User: What is the target, and where does the binder sit on it?

Target sequence: MDFLFGRRKTPAELLRQNQRALNKAIRELDRERARMEAQEKKIIADIKNMAKKNQMDSVKVMAKDLVRTRRYVKKFIMMKANIQVCKRIF

Starting binder sequence: SDIDFKNIDFEKLSYDELMKVMKEVARKKGGKAGKILKSWIEILKDDKGKGPALMSASKKILKIIVLQ

Predicted starting complex, target first:
Amino acid sequence: MDFLFGRRKTPAELLRQNQRALNKAIRELDRERARMEAQEKKIIADIKNMAKKNQMDSVKVMAKDLVRTRRYVKKFIMMKANIQVCKRIF
Amino acid sequence: SDIDFKNIDFEKLSYDELMKVMKEVARKKGGKAGKILKSWIEILKDDKGKGPALMSASKKILKIIVLQ
Repeated sequence: MDFLFGRRKTPAELLRQNQRALNKAIRELDRERARMEAQEKKIIADIKNMAKKNQMDSVKVMAKDLVRTRRYVKKFIMMKANIQVCKRIF
Repeated sequence: SDIDFKNIDFEKLSYDELMKVMKEVARKKGGKAGKILKSWIEILKDDKGKGPALMSASKKILKIIVLQ
């Protein structure tokens, strides 16, 4: 009878452990992506409001923030895609 | 080997340390793992990569690739 303490993990156990870690990373990225997408929608609404008030200096600042936010969302999408590839390899 | 990857505390890596380790592992691993790491490096390099979620995911992936 093998004691569970100190025994080495089988290849199958290591694979399952790796899959759980990768799935957790995906959930973390999806959560952050959702937060950034909500921020994106808020910035768009704020830009529309400032444009109506002809506050074009504010619009310019918010537009830069929008570009940065969209770039960050794209990074989460790309990272998630890479994790899905890792799941198929490992 | 130059770096003992198995003794690295991945959770404590700074951005610069993470990038250095990722580049070295990508150089040594080759194949699909190397290609994945090179792609990650390019994603993280642009505009910063210092956000908590991207850093956390990168550390998890690097650890898995190293310990395979």

Advisor: The target is charged multivesicular body protein 2a from Rhabditomorpha, possibly a single domain of it. The site is mostly helical, with nonpolar target residues such as L22, L29, F76, M79, I83 and F90 alongside polar ones such as E28, K75 and N82. The 68-residue minibinder meets it with helices 2 and 3, the loop between them and its C-terminal end. All structures and outcomes here come from prediction rather than experiment.

User: What happens with L44M and A53F in the binder?

Advisor: L44, in helix 2, rests on target M79, and A53, in helix 3, touches target E32 and F76. The candidate is predicted to be deleterious. M44 only grazes M79, while F53 adds target E28 and L29, which binder S56 and A57 respectively lose. The ring may displace its neighbours, though either mutation could be responsible.

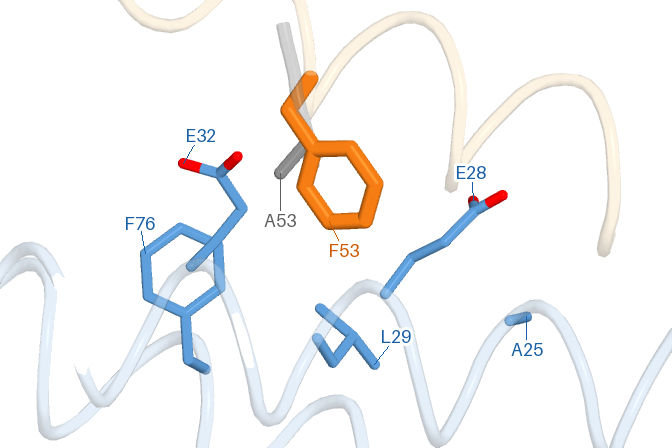
A53F is shown with the old side chain gray, the new one orange, and target A25, E28, L29, E32 and F76 blue. These views use one predicted model apiece and draw its polar contacts as dashes; the discussion ignores those that don't recur across predictions.

User: What about A33Y and K48Q?

Advisor: A33, in helix 2, and K48, in the loop, only brush target F90 and K75, respectively. The pair is predicted to be neutral and is not kept. Y33 lies against target I89 and F90, and Q48 has no stable partner. Losses elsewhere, including binder L44's contact with target M79, may offset the new packing.

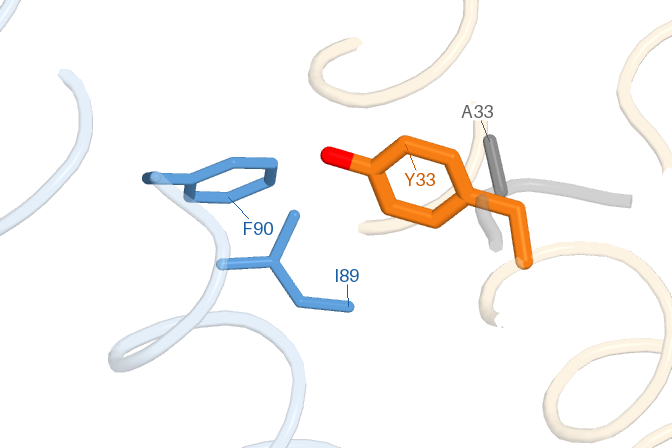
A33Y is shown beside target I89 and F90.

User: And A57E with Q68E?

Advisor: A57, in helix 3, sits against target L29, and the terminal Q68 against target F90. This candidate comes out far behind the starting design in the prediction. The binder cannot be placed reliably, so there are no new contacts to read. A carboxylate facing nonpolar L29, near acidic target E28, is a plausible problem, but Q68E may contribute.

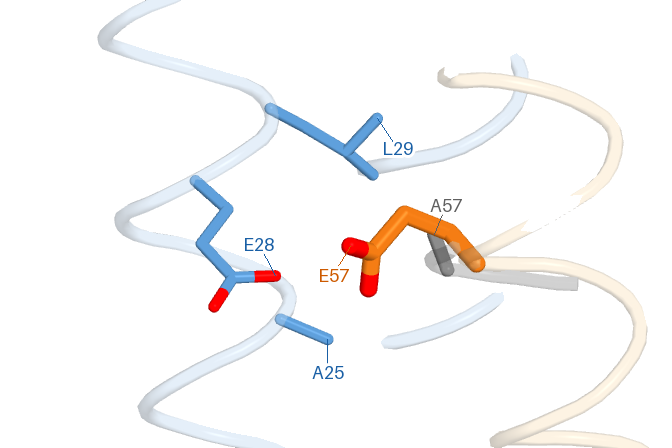
A57E is shown with target A25, E28 and L29.

User: How do K48E and S56N fare?

Advisor: K48 scarcely reaches target K75, while S56, in helix 3, hydrogen-bonds to target E28. The prediction puts the candidate level with the start. E48 forms a salt bridge with target R71 and touches target R68, Y72 and K75, but N56 makes no lasting contact. An acid suits that basic patch, so the gain and loss may cancel.

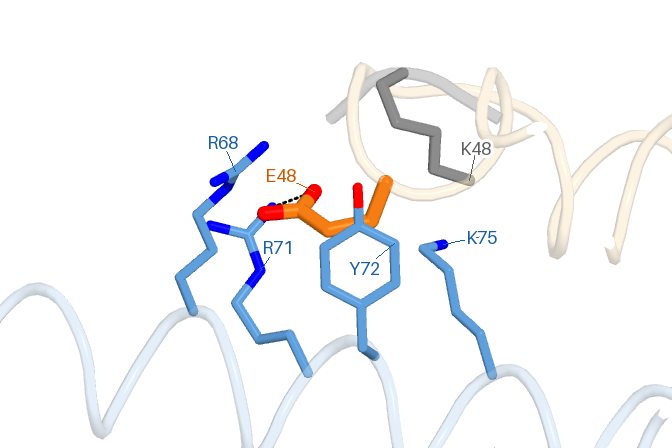
K48E is shown among target R68, R71, Y72 and K75.

User: What do L54D and S58Q do?

Advisor: Both are in helix 3, where L54 nestles against target K75, F76 and M79, and S58 skims M79. Together they are predicted to be harmful. Q58 reaches target L29 and M79, but D54 holds none of leucine's contacts. A short, charged side chain is probably a poor cover for this largely nonpolar surface.

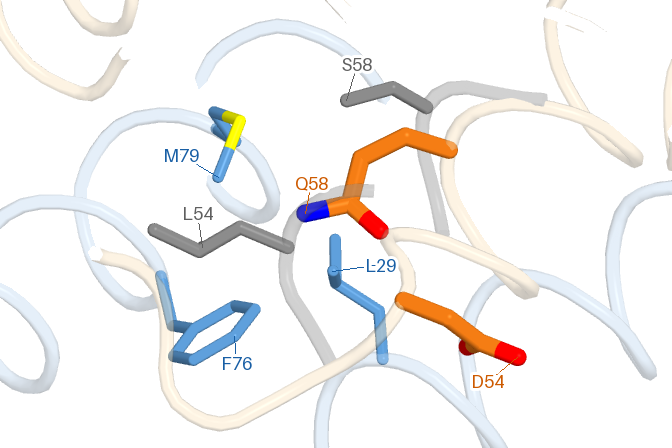
L54D and S58Q are shown with target L29, F76 and M79, with the old binder overlaid on the new pose.

User: What about K60T and Q68L?

Advisor: K60, in helix 3, touches target A25 and forms a salt bridge with target E28, and Q68 leans on target F90. The candidate comes out behind in the prediction. L68 keeps F90, whereas T60 touches only target A21. Losing the charge pair may matter, although the mutations are not tested separately.

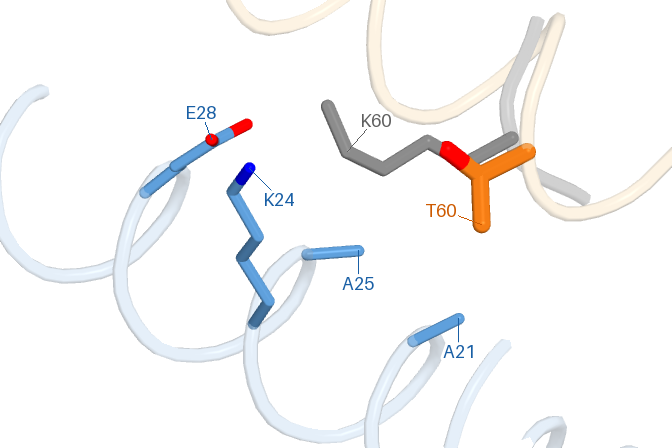
K60T is shown with target A21, K24, A25 and E28.

User: And A33L with I65T?

Advisor: A33 grazes target F90, and I65, in helix 3, packs against it. These mutations are predicted to be harmless, with no gain. L33 only brushes target C86 and I89, and T65 largely lets go of F90, which suggests that close packing from position 65 is dispensable here.

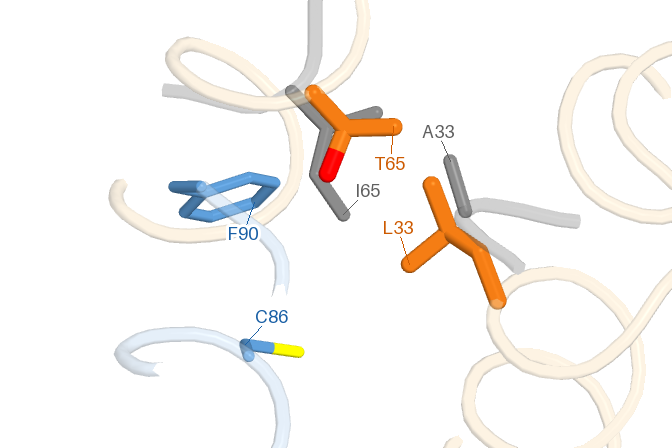
A33L and I65T are shown near target C86 and F90.

User: What comes of K32M and D47S?

Advisor: K32, in helix 2, lies on target I89, and D47, in the loop, forms a salt bridge with target R71. The predicted effect is neutral. M32 retains I89, as methionine can mimic lysine's hydrocarbon stem. S47 and the backbone of binder K45 hydrogen-bond to target K75, perhaps making up for the salt bridge.

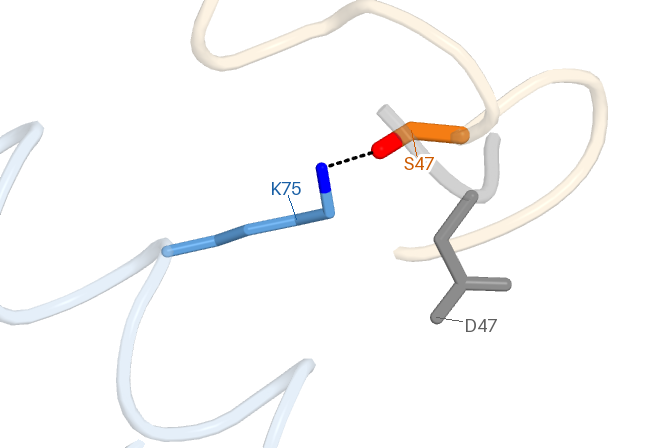
D47S is shown with target K75, with the old binder overlaid on the new pose.

User: How about K60Q and Q68E?

Advisor: K60 touches target A25 and pairs with target E28, while Q68 contacts target F90. This combination is predicted to be deleterious, so the start remains the best design so far. E68 keeps F90 and adds a hydrogen bond to target N18, but Q60 makes only glancing contacts. As with threonine, the missing salt bridge is a possible cause.

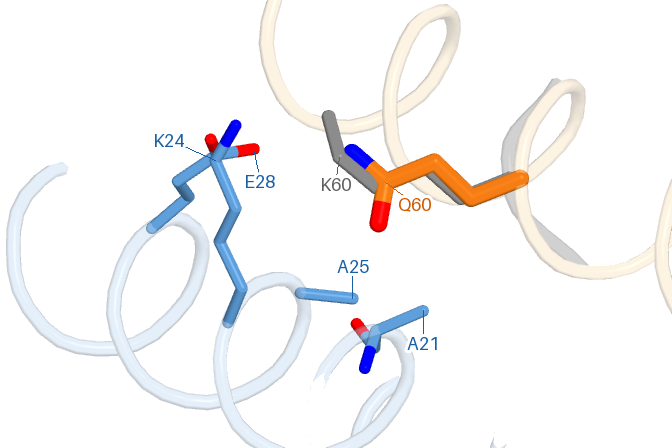
K60Q is shown with target A21, K24, A25 and E28.

User: What happens with S39N and G51I?

Advisor: S39, in helix 2, hydrogen-bonds to target N82, and G51, in the loop, has no consistent contact. The candidate comes out ahead in the prediction and becomes the best design so far, so both mutations carry forward. I51 covers target Y72 and F76. N39 hardly reaches N82, which now hydrogen-bonds to the backbone of binder I36. Giving the aromatic rings a nonpolar partner is a likely benefit, though G51I is not tested alone.

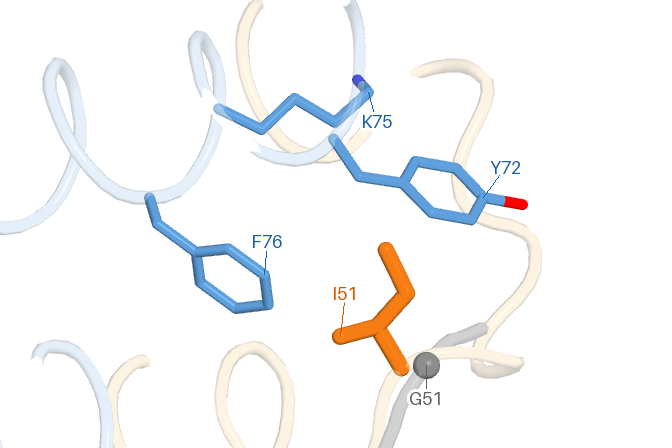
G51I is shown with target Y72, K75 and F76.

User: And I51L with Q68N?

Advisor: I51 sits on target Y72 and F76, and Q68 on target F90. The pair is predicted to be neutral and is not adopted. L51 covers the same rings, as might be expected of a similar side chain. N68 keeps F90 and hydrogen-bonds to target N18, while binder I61 loses target C86.

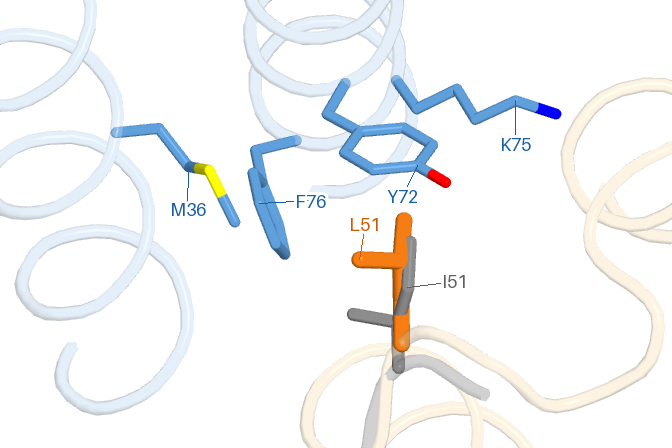
I51L is shown with target M36, Y72, K75 and F76.

User: What about W40V with Q68N?

Advisor: W40, in helix 2, spans target M79, N82 and I83, and Q68 touches target F90. This candidate is predicted to be strongly beneficial, and both mutations join the best design so far. V40 touches only M79, and N68 stays on F90. Binder N39 now packs against and hydrogen-bonds to N82, and binder A57 reaches M79. Removing the bulky ring may let the helices settle better. Q68N's neutral showing alongside I51L points toward W40V, without isolating it.

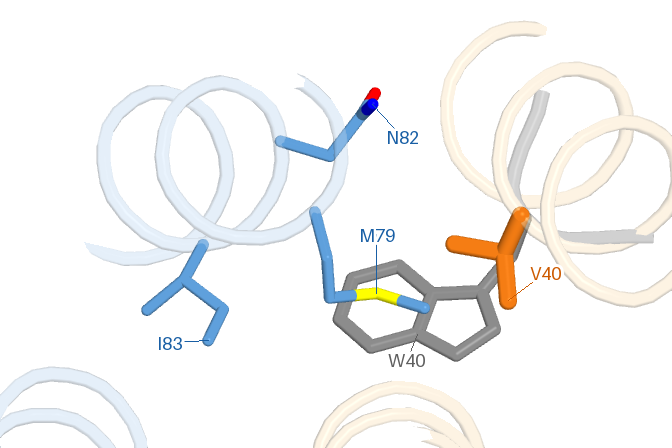
W40V is shown with target M79, N82 and I83.

User: How do I36W and K60W fare?

Advisor: I36, in helix 2, fits against target V85 and C86, and K60 now rests on target A21. The prediction puts this candidate far behind. W60 still touches A21. W36 spreads over target N82, V85, C86, I89 and F90 and hydrogen-bonds to N82, while binder N39 loses its hold on N82. Despite its added contacts, the large ring may disturb the fit of helix 2, though K60W could share the blame.

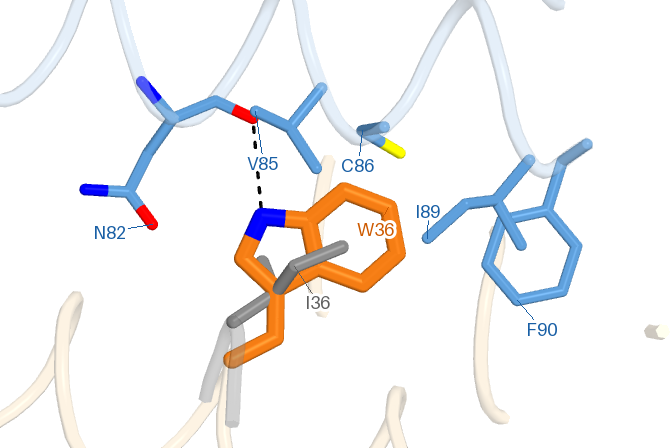
I36W is shown with target N82, V85, C86, I89 and F90.

User: What do I51F and I64V do?

Advisor: I51 covers target Y72 and F76, and I64, in helix 3, meets target N18, L22 and F90. The mutations are predicted to be harmless but bring no advance. Both positions keep their partners, with F51 adding target M36 and V64 adding target C86. Each seems to accept nonpolar side chains of different sizes.

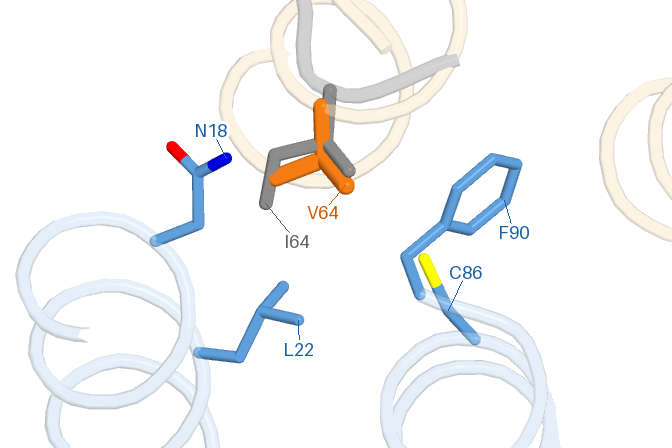
I64V is shown with target N18, L22, C86 and F90.

User: And K45R with I64K?

Advisor: K45, in the loop, has no regular partner, while I64 touches target N18, L22 and F90. The candidate comes out even in the prediction. R45 stays unengaged. K64 keeps isoleucine's contacts, adds target C86, and hydrogen-bonds to target Q19 and the backbone of F90. Its stem probably supplies the packing while its charged tip finds polar partners.

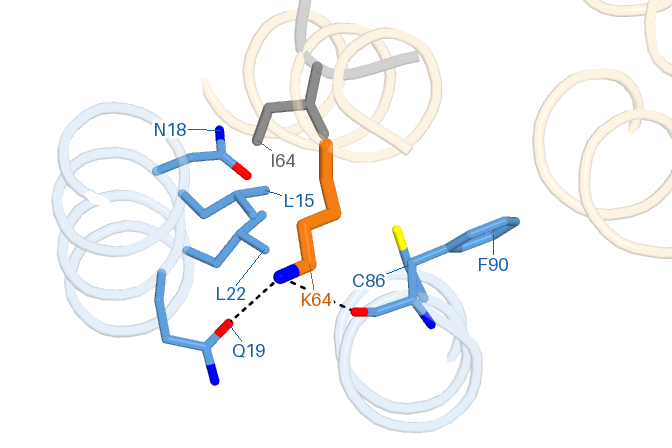
I64K is shown with target L15, N18, Q19, L22, C86 and F90.

User: What comes of I36K and I51Y?

Advisor: I36 lies against target V85 and C86, and I51 against target Y72 and F76. The pair is predicted to be very harmful. Y51 keeps both rings and adds target M36. K36 gives up C86 and hydrogen-bonds to the backbone of target N82, and binder N39 again loses N82. Binder K32 also loses target I89, and binder K50 sits near the like-charged target R68. The resemblance to I36W suggests that long side chains fit poorly at 36, but I51Y may contribute.

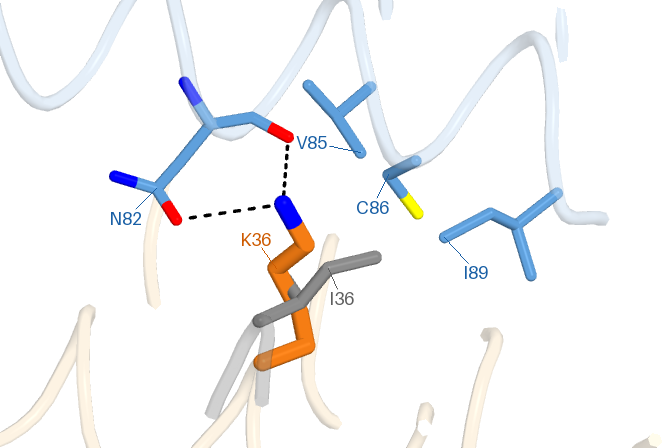
I36K is shown with target N82, V85, C86 and I89.

User: How about A33E and S58T?

Advisor: A33 and S58 make only faint contact with target F90 and M79, respectively. These mutations are predicted to be neutral. E33 settles against F90, T58 still just skims M79, and binder V40 gains target N82. Position 33 appears peripheral, since tyrosine, leucine and glutamate all occur there in neutral candidates.

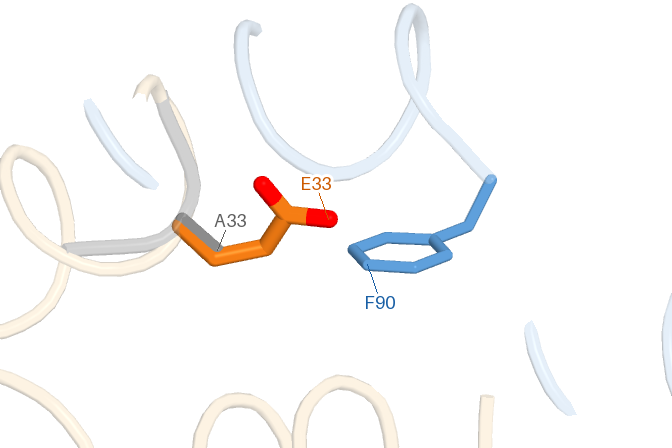
A33E is shown beside target F90.

User: What happens with I36V and I43V?

Advisor: I36 touches target V85 and C86. I43, also in helix 2, lies across target K75, M78 and M79, with a backbone hydrogen bond to K75. The candidate draws level in the prediction and is not kept. V36 retains only V85, while V43 preserves all of isoleucine's contacts. Valine is branched like isoleucine and only slightly smaller, which probably maintains the fit.

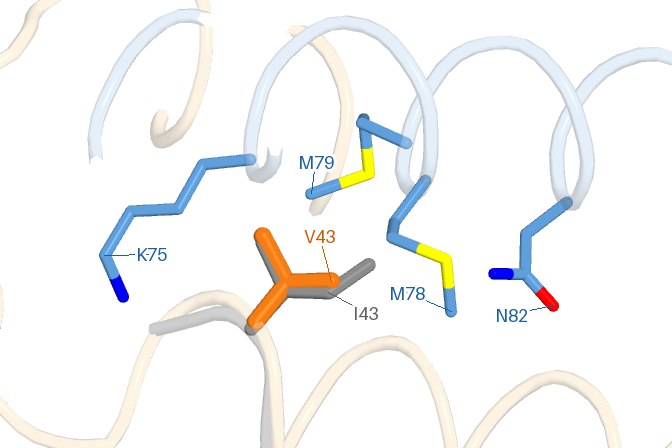
I43V is shown with target K75, M78, M79 and N82.

User: Which design is best overall?

Advisor: It is the one carrying S39N, W40V, G51I and Q68N. It comes out far ahead of the start in the prediction, with a confidently modelled interface.

Final sequence: SDIDFKNIDFEKLSYDELMKVMKEVARKKGGKAGKILKNVIEILKDDKGKIPALMSASKKILKIIVLN

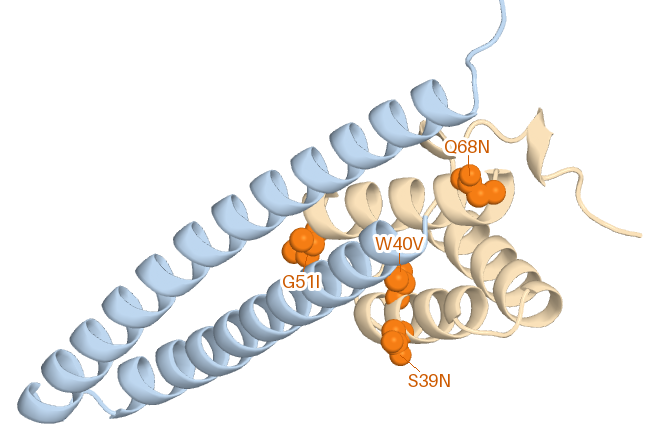
The whole final complex is shown with the target pale blue, the binder pale orange, and the side chains that differ from the start as orange spheres.

User: What does this target want from a binder?

Advisor: The predictions favor a mostly nonpolar face of moderately sized side chains, though paired mutations make each position's role an inference. On binder helix 2, that means isoleucine or valine at 36 against target V85, valine at 40 against target M79, and isoleucine or valine at 43 across target K75, M78 and M79. Binder N39 supplies a hydrogen bond to target N82. In the loop, isoleucine, leucine or phenylalanine at 51 covers target Y72 and F76.

On helix 3, the predictions favor keeping L54 against target F76 and M79, a small alanine at 57, and lysine at 60. Binder I61, never varied, rests on target I83. Position 64 reaches target L22 and F90 with an aliphatic side chain or a lysine stem, and positions 33 and 48 appear tolerant.

The predictions argue against tryptophan or lysine at 36, acids at 54 or 57, and possibly large rings at 40 or 53 and glutamate at 68. They favor a side chain that fits alongside its neighbours over one that simply touches more of the target.